# Shaping a minibinder against tRNA-specific adenosine deaminase

A lone tryptophan, set in a loop, marks this site on bacterial tRNA-specific adenosine deaminase. The site also includes a largely nonpolar helical surface and several arginines.

Target sequence: MVDSDTDRVFMTQALEEARIAYEEGNIPVGCVIVRDGEIIARAHNLRETTHDPTAHAEISALRIAGKALGSRGLDKVTVYVTLEPCPMCMSAIMLARAGRLVYGAADPKLGAVVSRWNFVNDPGLHHSIRVTSGTMEEECCEILERFFAERRDRGKQRDE

Starting binder, a helical chain of 63 residues: QSEYERMLEELRELLAENLGEEMAEFFIDMLKDYVEDLPDEERKKIVARKFKIFSDYFAEMKQ

Co-folded model of the target and the binder:
Amino acid sequence: MVDSDTDRVFMTQALEEARIAYEEGNIPVGCVIVRDGEIIARAHNLRETTHDPTAHAEISALRIAGKALGSRGLDKVTVYVTLEPCPMCMSAIMLARAGRLVYGAADPKLGAVVSRWNFVNDPGLHHSIRVTSGTMEEECCEILERFFAERRDRGKQRDE
Amino acid sequence: QSEYERMLEELRELLAENLGEEMAEFFIDMLKDYVEDLPDEERKKIVARKFKIFSDYFAEMKQ
């Protein structure tokens, strides 16, 4: 059983990536991938700075981890991400055969773990992954809420 | 061309239209590797399920 203090250590690092994304004007989602207690990849959302709507933190982190391990199989890694993965990212995590997923904030609109779609219990997907939800949820929610509130204020000013 | 291959191409096209060619290739390569040792009926089931899920996801994104 994974220690919750350990999960908070790694989610804190994912949050640091989210803060970097925030400062760059990207949606503040961060991801770290851990194997054997060590971070082997870290990334954050890069949608705005790369003009690539698929530049999600999880995708970037998986590509880095794949290069580091020299394989597509990531069977002993834990993926830490600050926001519940969407179908694109959750599919990638499962196809990579990640052993565990830890996420902070739920995504009621686009979350694929359990919120909008339930990939973990989908009998048609044939892969099990251990999931922990809600790790540092309040902090993960706060940075997202701050980001979108700021953009709404900018949108109101420009509309006028 | 087998039914599996046709279904896989349909999924690739859906992904490419909505996520771009590079991301479609990335997912299809991962998926082919993931299912390569599975029986044909299981491979087709997984591909069909992914198609349904991504179709719903892209429809949701367009709202």
């Amino acid at each position: 059983m994974v220690d919750s203090d350990t999960d908070r250590v790694f989610m804190t690092q994912a949050l640091e990536e989210a803060r970097i994304a925030y400062e760059e004007g990207n949606i503040p989602v961060g991801c770290v991938i851990v194997r054997d207690g060590e971070i082997i990849a870290r990334a954050h959302n890069l949608r705005e700075t790369t003009h690539d709507p698929t530049a999600h933190a999880e995708i970037s982190a998986l590509r880095i981890a794949g290069k580091a391990l020299g394989s597509r199989g990531l069977d002993k890694v834990t993926v830490y991400v600050t926001l519940e993965p969407c179908p694109m990212c959750m599919s990638a995590i499962m196809l990579a055969r990640a052993g565990r997923l830890v996420y902070g904030a739920a995504d009621p609109k686009l979350g694929a773990v359990v919120s909008r779609w339930n990939f973990v219990n989908d009998p048609g997907l044939h892969h099990s992954i251990r999931v922990t939800s809600g790790t540092m949820e309040e902090e993960c929610c706060e940075i997202l809420e701050r980001f979108f509130a700021e953009r709404r204020d900018r949108g109101k000013q420009r509309d006028e | 061309q087998s039914e599996y291959e046709r279904m896989l191409e349909e999924l690739r096209e859906l992904l490419a239209e909505n996520l771009g060619e590079e991301m479609a290739e990335f997912f299809i390569d991962m998926l082919k590797d993931y299912v390569e040792d599975l029986p044909d009926e299981e491979r087709k089931k997984i591909v069909a399920r992914k198609f349904k899920i991504f179709s719903d996801y892209f429809a949701e994104m367009k709202q």

The binder's helix 3 meets that tryptophan, Trp117, while its helix 2 lies across the target's Ala92 and Leu95. All structures and changes in binding described here come from computation, not measurement.

## The helical face and the binder's aromatic rings

What does Phe26Trp do in helix 2? Predicted affinity rises, and the mutation is kept. Phenylalanine rests only against the target's Arg63, whereas tryptophan also reaches Ile59, Leu62 and Ala92. The larger ring probably covers nonpolar surface that the smaller one leaves open.

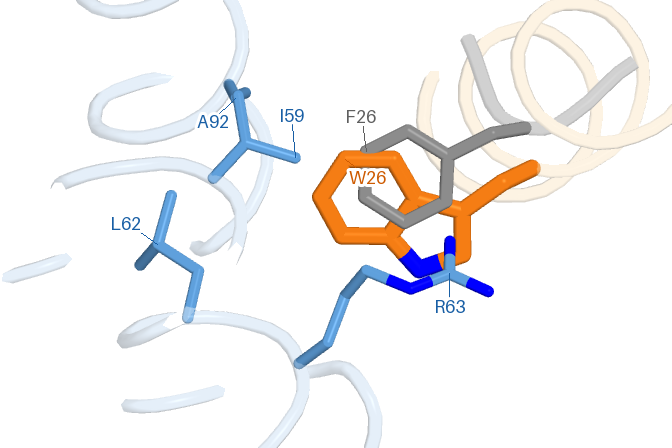
Phe26Trp, with the old side chain gray, the new one orange, and the target's Ile59, Leu62, Arg63 and Ala92 blue. Here and below, any dashes link polar atoms that lie close in one sampled model; a bond that most other predictions lack is treated as absent in the text.

How does Tyr57Trp fare in helix 3? It comes out behind in the prediction and is set aside. Both rings meet the target's Cys86, Pro87 and Trp117, but tryptophan exchanges Leu110 for Met88, apparently a poor trade in this design.

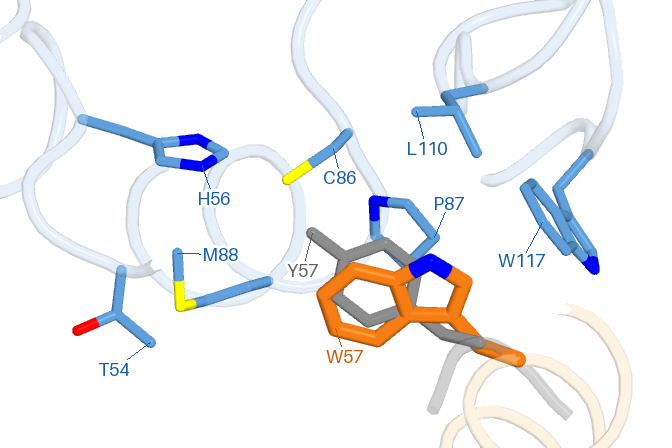
Tyr57Trp beside the target's Cys86, Pro87, Met88, Leu110 and Trp117.

What follows from Asp29Ser? Predicted binding hardly moves, so Asp29 stays. The aspartate only grazes the target's Arg72, and serine forms a hydrogen bond with it. That bond may merely make up for the lost charge attraction.

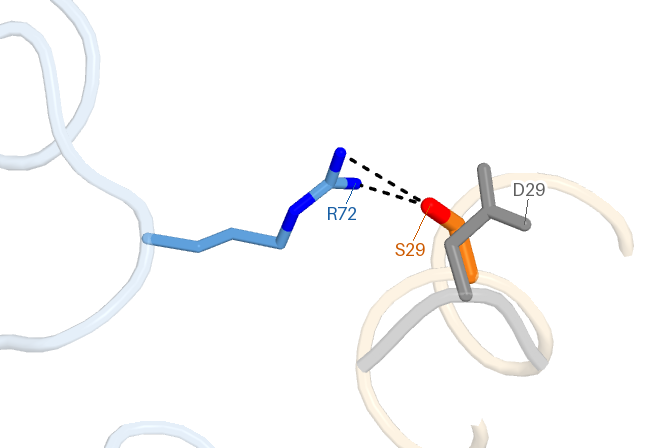
Asp29Ser next to the target's Arg72.

And Met30Leu, one position along? It is predicted to be harmless but no help, and is not adopted. Leucine retains methionine's contacts with the target's Ala92, Leu95 and Ala96 and adds Arg72. Either nonpolar side chain seems to suit this patch.

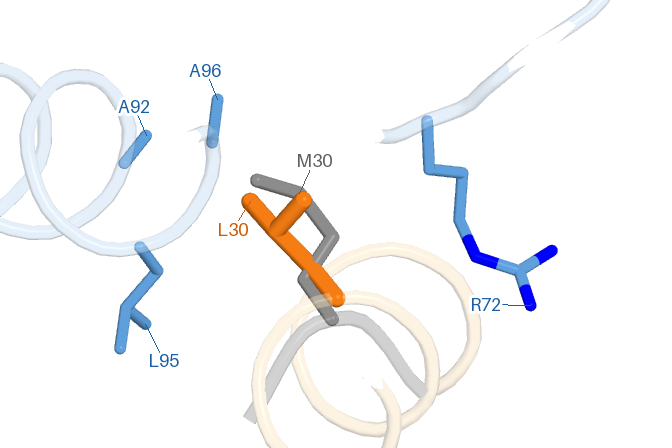
Met30Leu among the target's Arg72, Ala92, Leu95 and Ala96.

What happens with Phe27Leu? The modelled interface improves, making this the best design so far. Phenylalanine touches the target's Met88, Ser91, Ala92 and Leu95, while leucine keeps only Ala92. However, the binder's Met23 now reaches the target's Met88, and its Lys50 reaches Leu125, so the smaller side chain may let other residues settle closer.

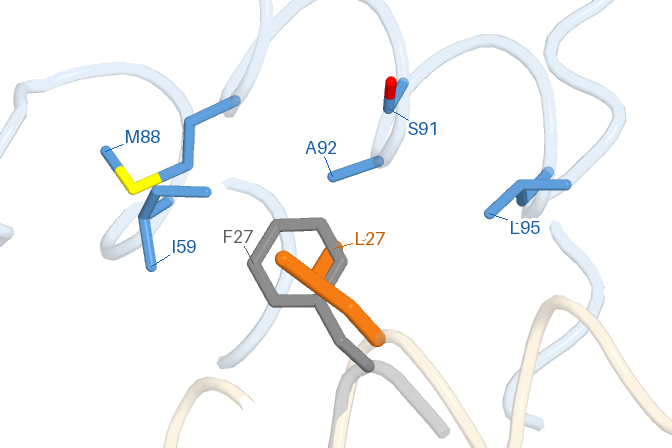
Phe27Leu facing the target's Met88, Ser91, Ala92 and Leu95.

## Along helix 2

How do the mutations Trp26Phe/Tyr34Phe/Ile53Val fare together? Predicted affinity falls sharply, and all are discarded. Phe26 gives up the target's Ile59, Leu62 and Ala92. Phe34 loses tyrosine's hydrogen bonds to the target's His127 and His126 backbone, though it gains a backbone hydrogen bond with Arg97. Val53 holds the target's Phe119 but loses Pro87 and Trp117. This variant alone cannot apportion the blame.

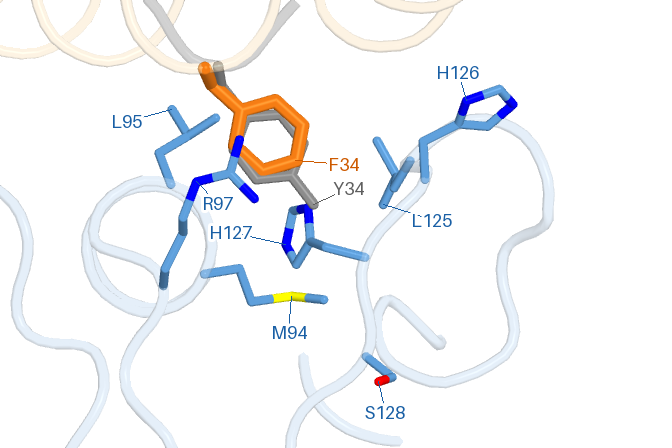
Tyr34Phe near the target's Leu95, Arg97, His126 and His127.

What about Glu22Gln/Met30Ala/Tyr34Glu? This variant comes out far behind in the prediction and is dropped. Gln22 loses the salt bridge to the target's Arg63, and Ala30 retains only the target's Leu95. Glu34 touches the target's Leu125 in place of tyrosine's packing and hydrogen bonds. Helix 2 seems to loosen along its length, though no mutation is isolated.

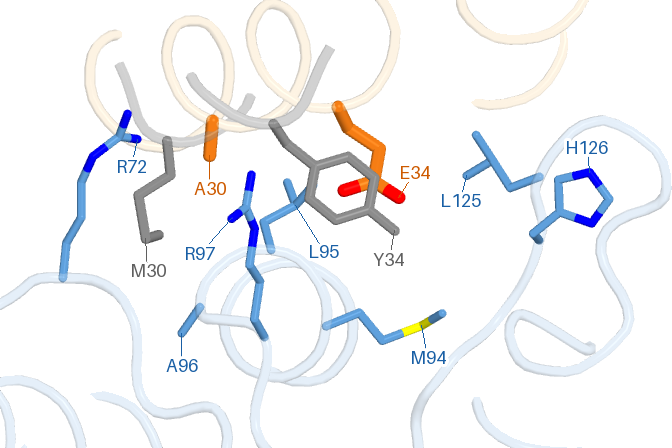
Tyr34Glu and Met30Ala with the target's Arg72, Leu95, Arg97, Leu125 and His126.

What does Trp26Phe do by itself? It is predicted to be very harmful, so tryptophan remains. The smaller ring again keeps the target's Arg63 but lets go of Ile59, Leu62 and Ala92. This reversal could be enough to explain the earlier combination containing it, although that does not clear Tyr34Phe or Ile53Val.

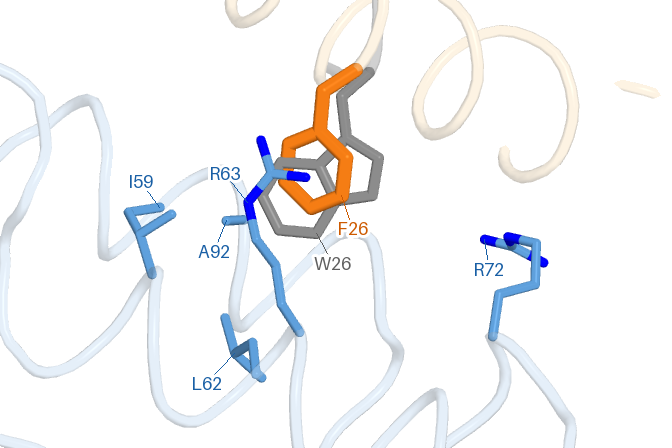
Trp26Phe against the target's Ile59, Leu62, Arg63 and Ala92.

## Helix 3 and the target's loops

Does Ile53Met alter the picture? The modelled interface deteriorates badly, and isoleucine is retained. Methionine stays on the target's Phe119 but leaves Pro87 and Trp117 for the charged Asp122. The binder's Arg49 and Lys50 also lose the target's Leu125. Isoleucine's branched shape probably fits here better than a longer, flexible chain.

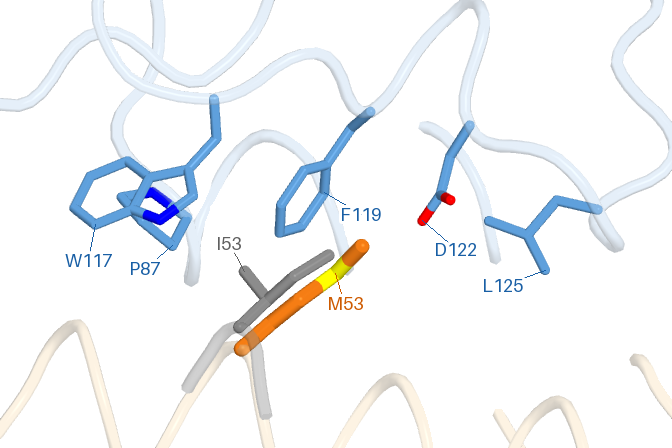
Ile53Met amid the target's Pro87, Trp117, Phe119 and Asp122.

What comes of the charge reversal Arg49Asp? Predicted affinity falls steeply, and the variant is rejected. Arginine forms a salt bridge with the target's Asp122 and lies along Gly124 and Leu125. Aspartate makes no lasting contact, and its negative charge may be repelled by Asp122.

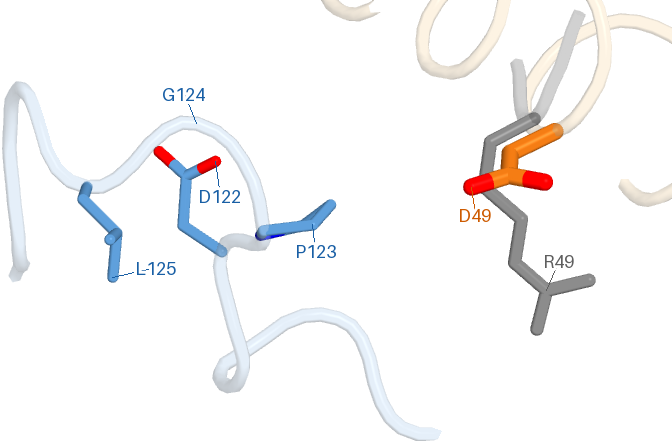
Arg49Asp by the target's Asp122, Pro123, Gly124 and Leu125.

Where does Leu31Glu/Tyr34Asp/Phe54Ile land? Far behind the best design so far in the prediction, so it goes no further. Glu31 only brushes the target's Leu95, and Asp34 keeps just Arg97, without tyrosine's hydrogen bonds. Ile54 stays on the target's Ser91 but trades Pro87 and Met88 for Leu95. The whole binder also shifts. Placing acids near nonpolar surface may contribute, but the effects cannot be separated.

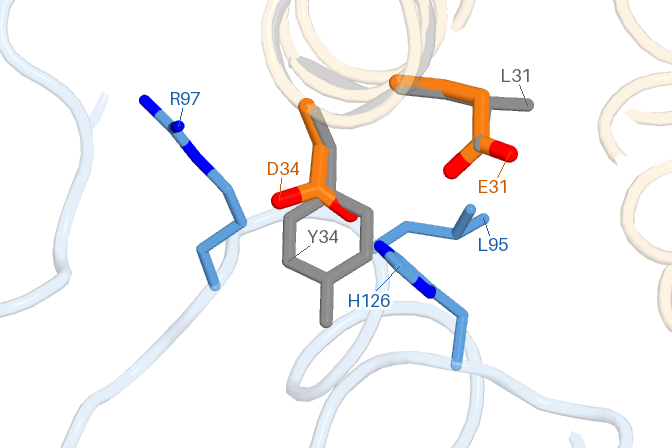
Tyr34Asp and Leu31Glu near the target's Leu95, Arg97 and His126, with the old binder overlaid on the new pose.

What does Phe54Tyr change? The added hydroxyl is predicted to be very harmful, and phenylalanine stays. Tyrosine still meets the target's Met88 and now hydrogen-bonds to Ser91, but it loses Pro87. The new bond may not repay the cost of burying a polar group and disturbing the packing.

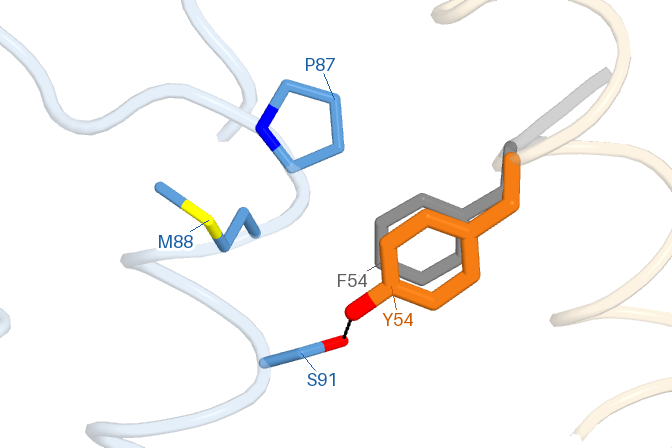
Phe54Tyr over the target's Pro87, Met88 and Ser91.

How does Glu60Leu compare? It comes out ahead in the prediction and is carried forward. Glutamate forms a salt bridge with the target's Arg116 and touches Trp117, while leucine lies against both. Nonpolar contact here seems to be worth more than a charge pair that must compete with water.

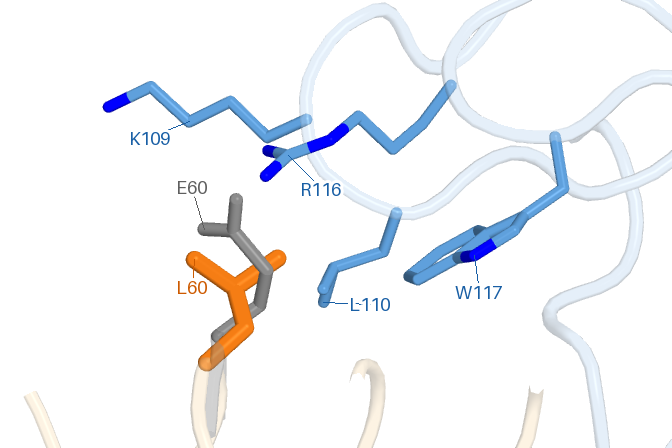
Glu60Leu alongside the target's Lys109, Leu110, Arg116 and Trp117.

What is the joint effect of Met30Leu/Lys50Leu/Tyr57Trp? Predicted affinity rises, and all three mutations join the best design so far. Leu30 adds the target's Arg72 and Ala96. Leu50 gives up lysine's hydrogen bond to the target's Ser91, keeps Leu125 and gains Phe119. Trp57 again swaps the target's Leu110 for Met88.

Singly, in an earlier design, Met30Leu is predicted to be neutral and Tyr57Trp harmful. That makes removing lysine's charge from nonpolar surroundings a tempting explanation. But Lys50Leu is never tried alone, and the binder has changed in between, so the credit belongs to the combination.

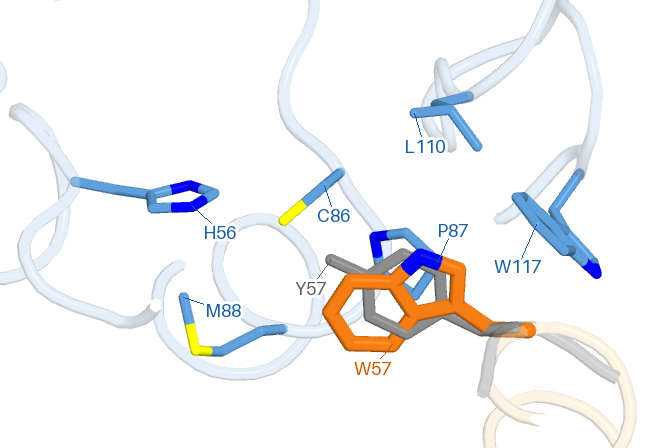
Tyr57Trp with the target's His56, Cys86, Pro87, Met88, Leu110 and Trp117.

## Helix 1 and the start of helix 3

What results from Ile46Thr? The prediction is about level, and isoleucine stays. It merely skims the target's Gly124 and Leu125, and threonine skims only Gly124, so there is probably little to lose.

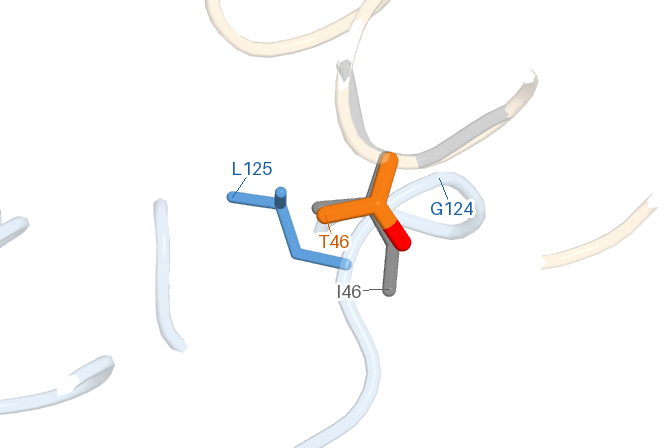
Ile46Thr near the target's Gly124 and Leu125.

How does Leu15Ile fare in helix 1? Predicted affinity is essentially unchanged, and the mutation is not kept. Neither side chain has a persistent contact with the target, which fits the result.

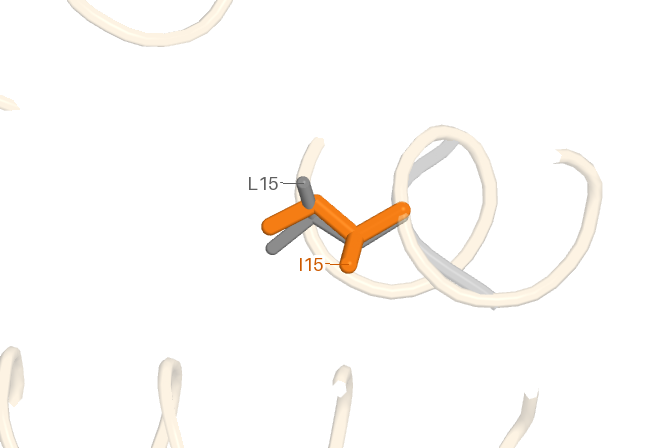
Leu15Ile, with no target residue close enough to be drawn.

What does Ile46Met do? The modelled interface is about as good as before, so isoleucine remains. Methionine reaches the target's Met94, while the binder's Tyr34 leaves Met94 and gains packing against the target's His126. Contact appears to be redistributed with little net benefit.

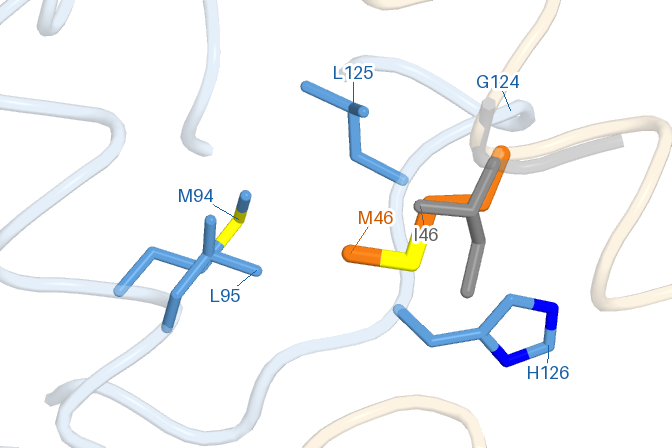
Ile46Met beside the target's Met94, Gly124, Leu125 and His126.

## The whole interface

The best design overall carries Phe26Trp/Phe27Leu/Met30Leu/Lys50Leu/Tyr57Trp/Glu60Leu. It comes out far ahead of the starting binder in the prediction, and its interface is modelled with confidence.

Final sequence: QSEYERMLEELRELLAENLGEEMAEWLIDLLKDYVEDLPDEERKKIVARLFKIFSDWFALMKQ

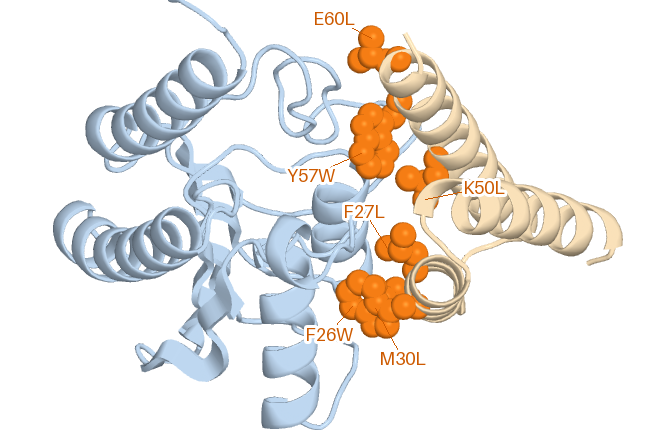
The final complex, with the target pale blue, the binder pale orange, and side chains that differ from the start as orange spheres.

What, then, does this target want from a binder? On helix 2, the predictions favor tryptophan at position 26, spanning the target's Ile59, Leu62, Arg63 and Ala92, and leucine over phenylalanine at 27. Position 30 accepts leucine or methionine. The binder's Glu22, Leu31 and Tyr34 look worth keeping, although they are changed only in combinations.

On helix 3, the predictions favor arginine at 49 opposite the target's Asp122, isoleucine at 53 against Trp117 and Phe119, and phenylalanine at 54 over Pro87 and Met88. Leucine is preferred to glutamate at 60, though it is not among the final model's main contacts. The binder's Leu50 and Trp57 are supported only as a set with Leu30, while positions 15 and 46 tolerate the mutations tried.

The predictions argue against a smaller ring at 26, an acid at 49, methionine at 53 and a ring hydroxyl at 54. They mostly favor well-fitted nonpolar side chains, and neither extra bulk nor a new hydrogen bond guarantees a gain.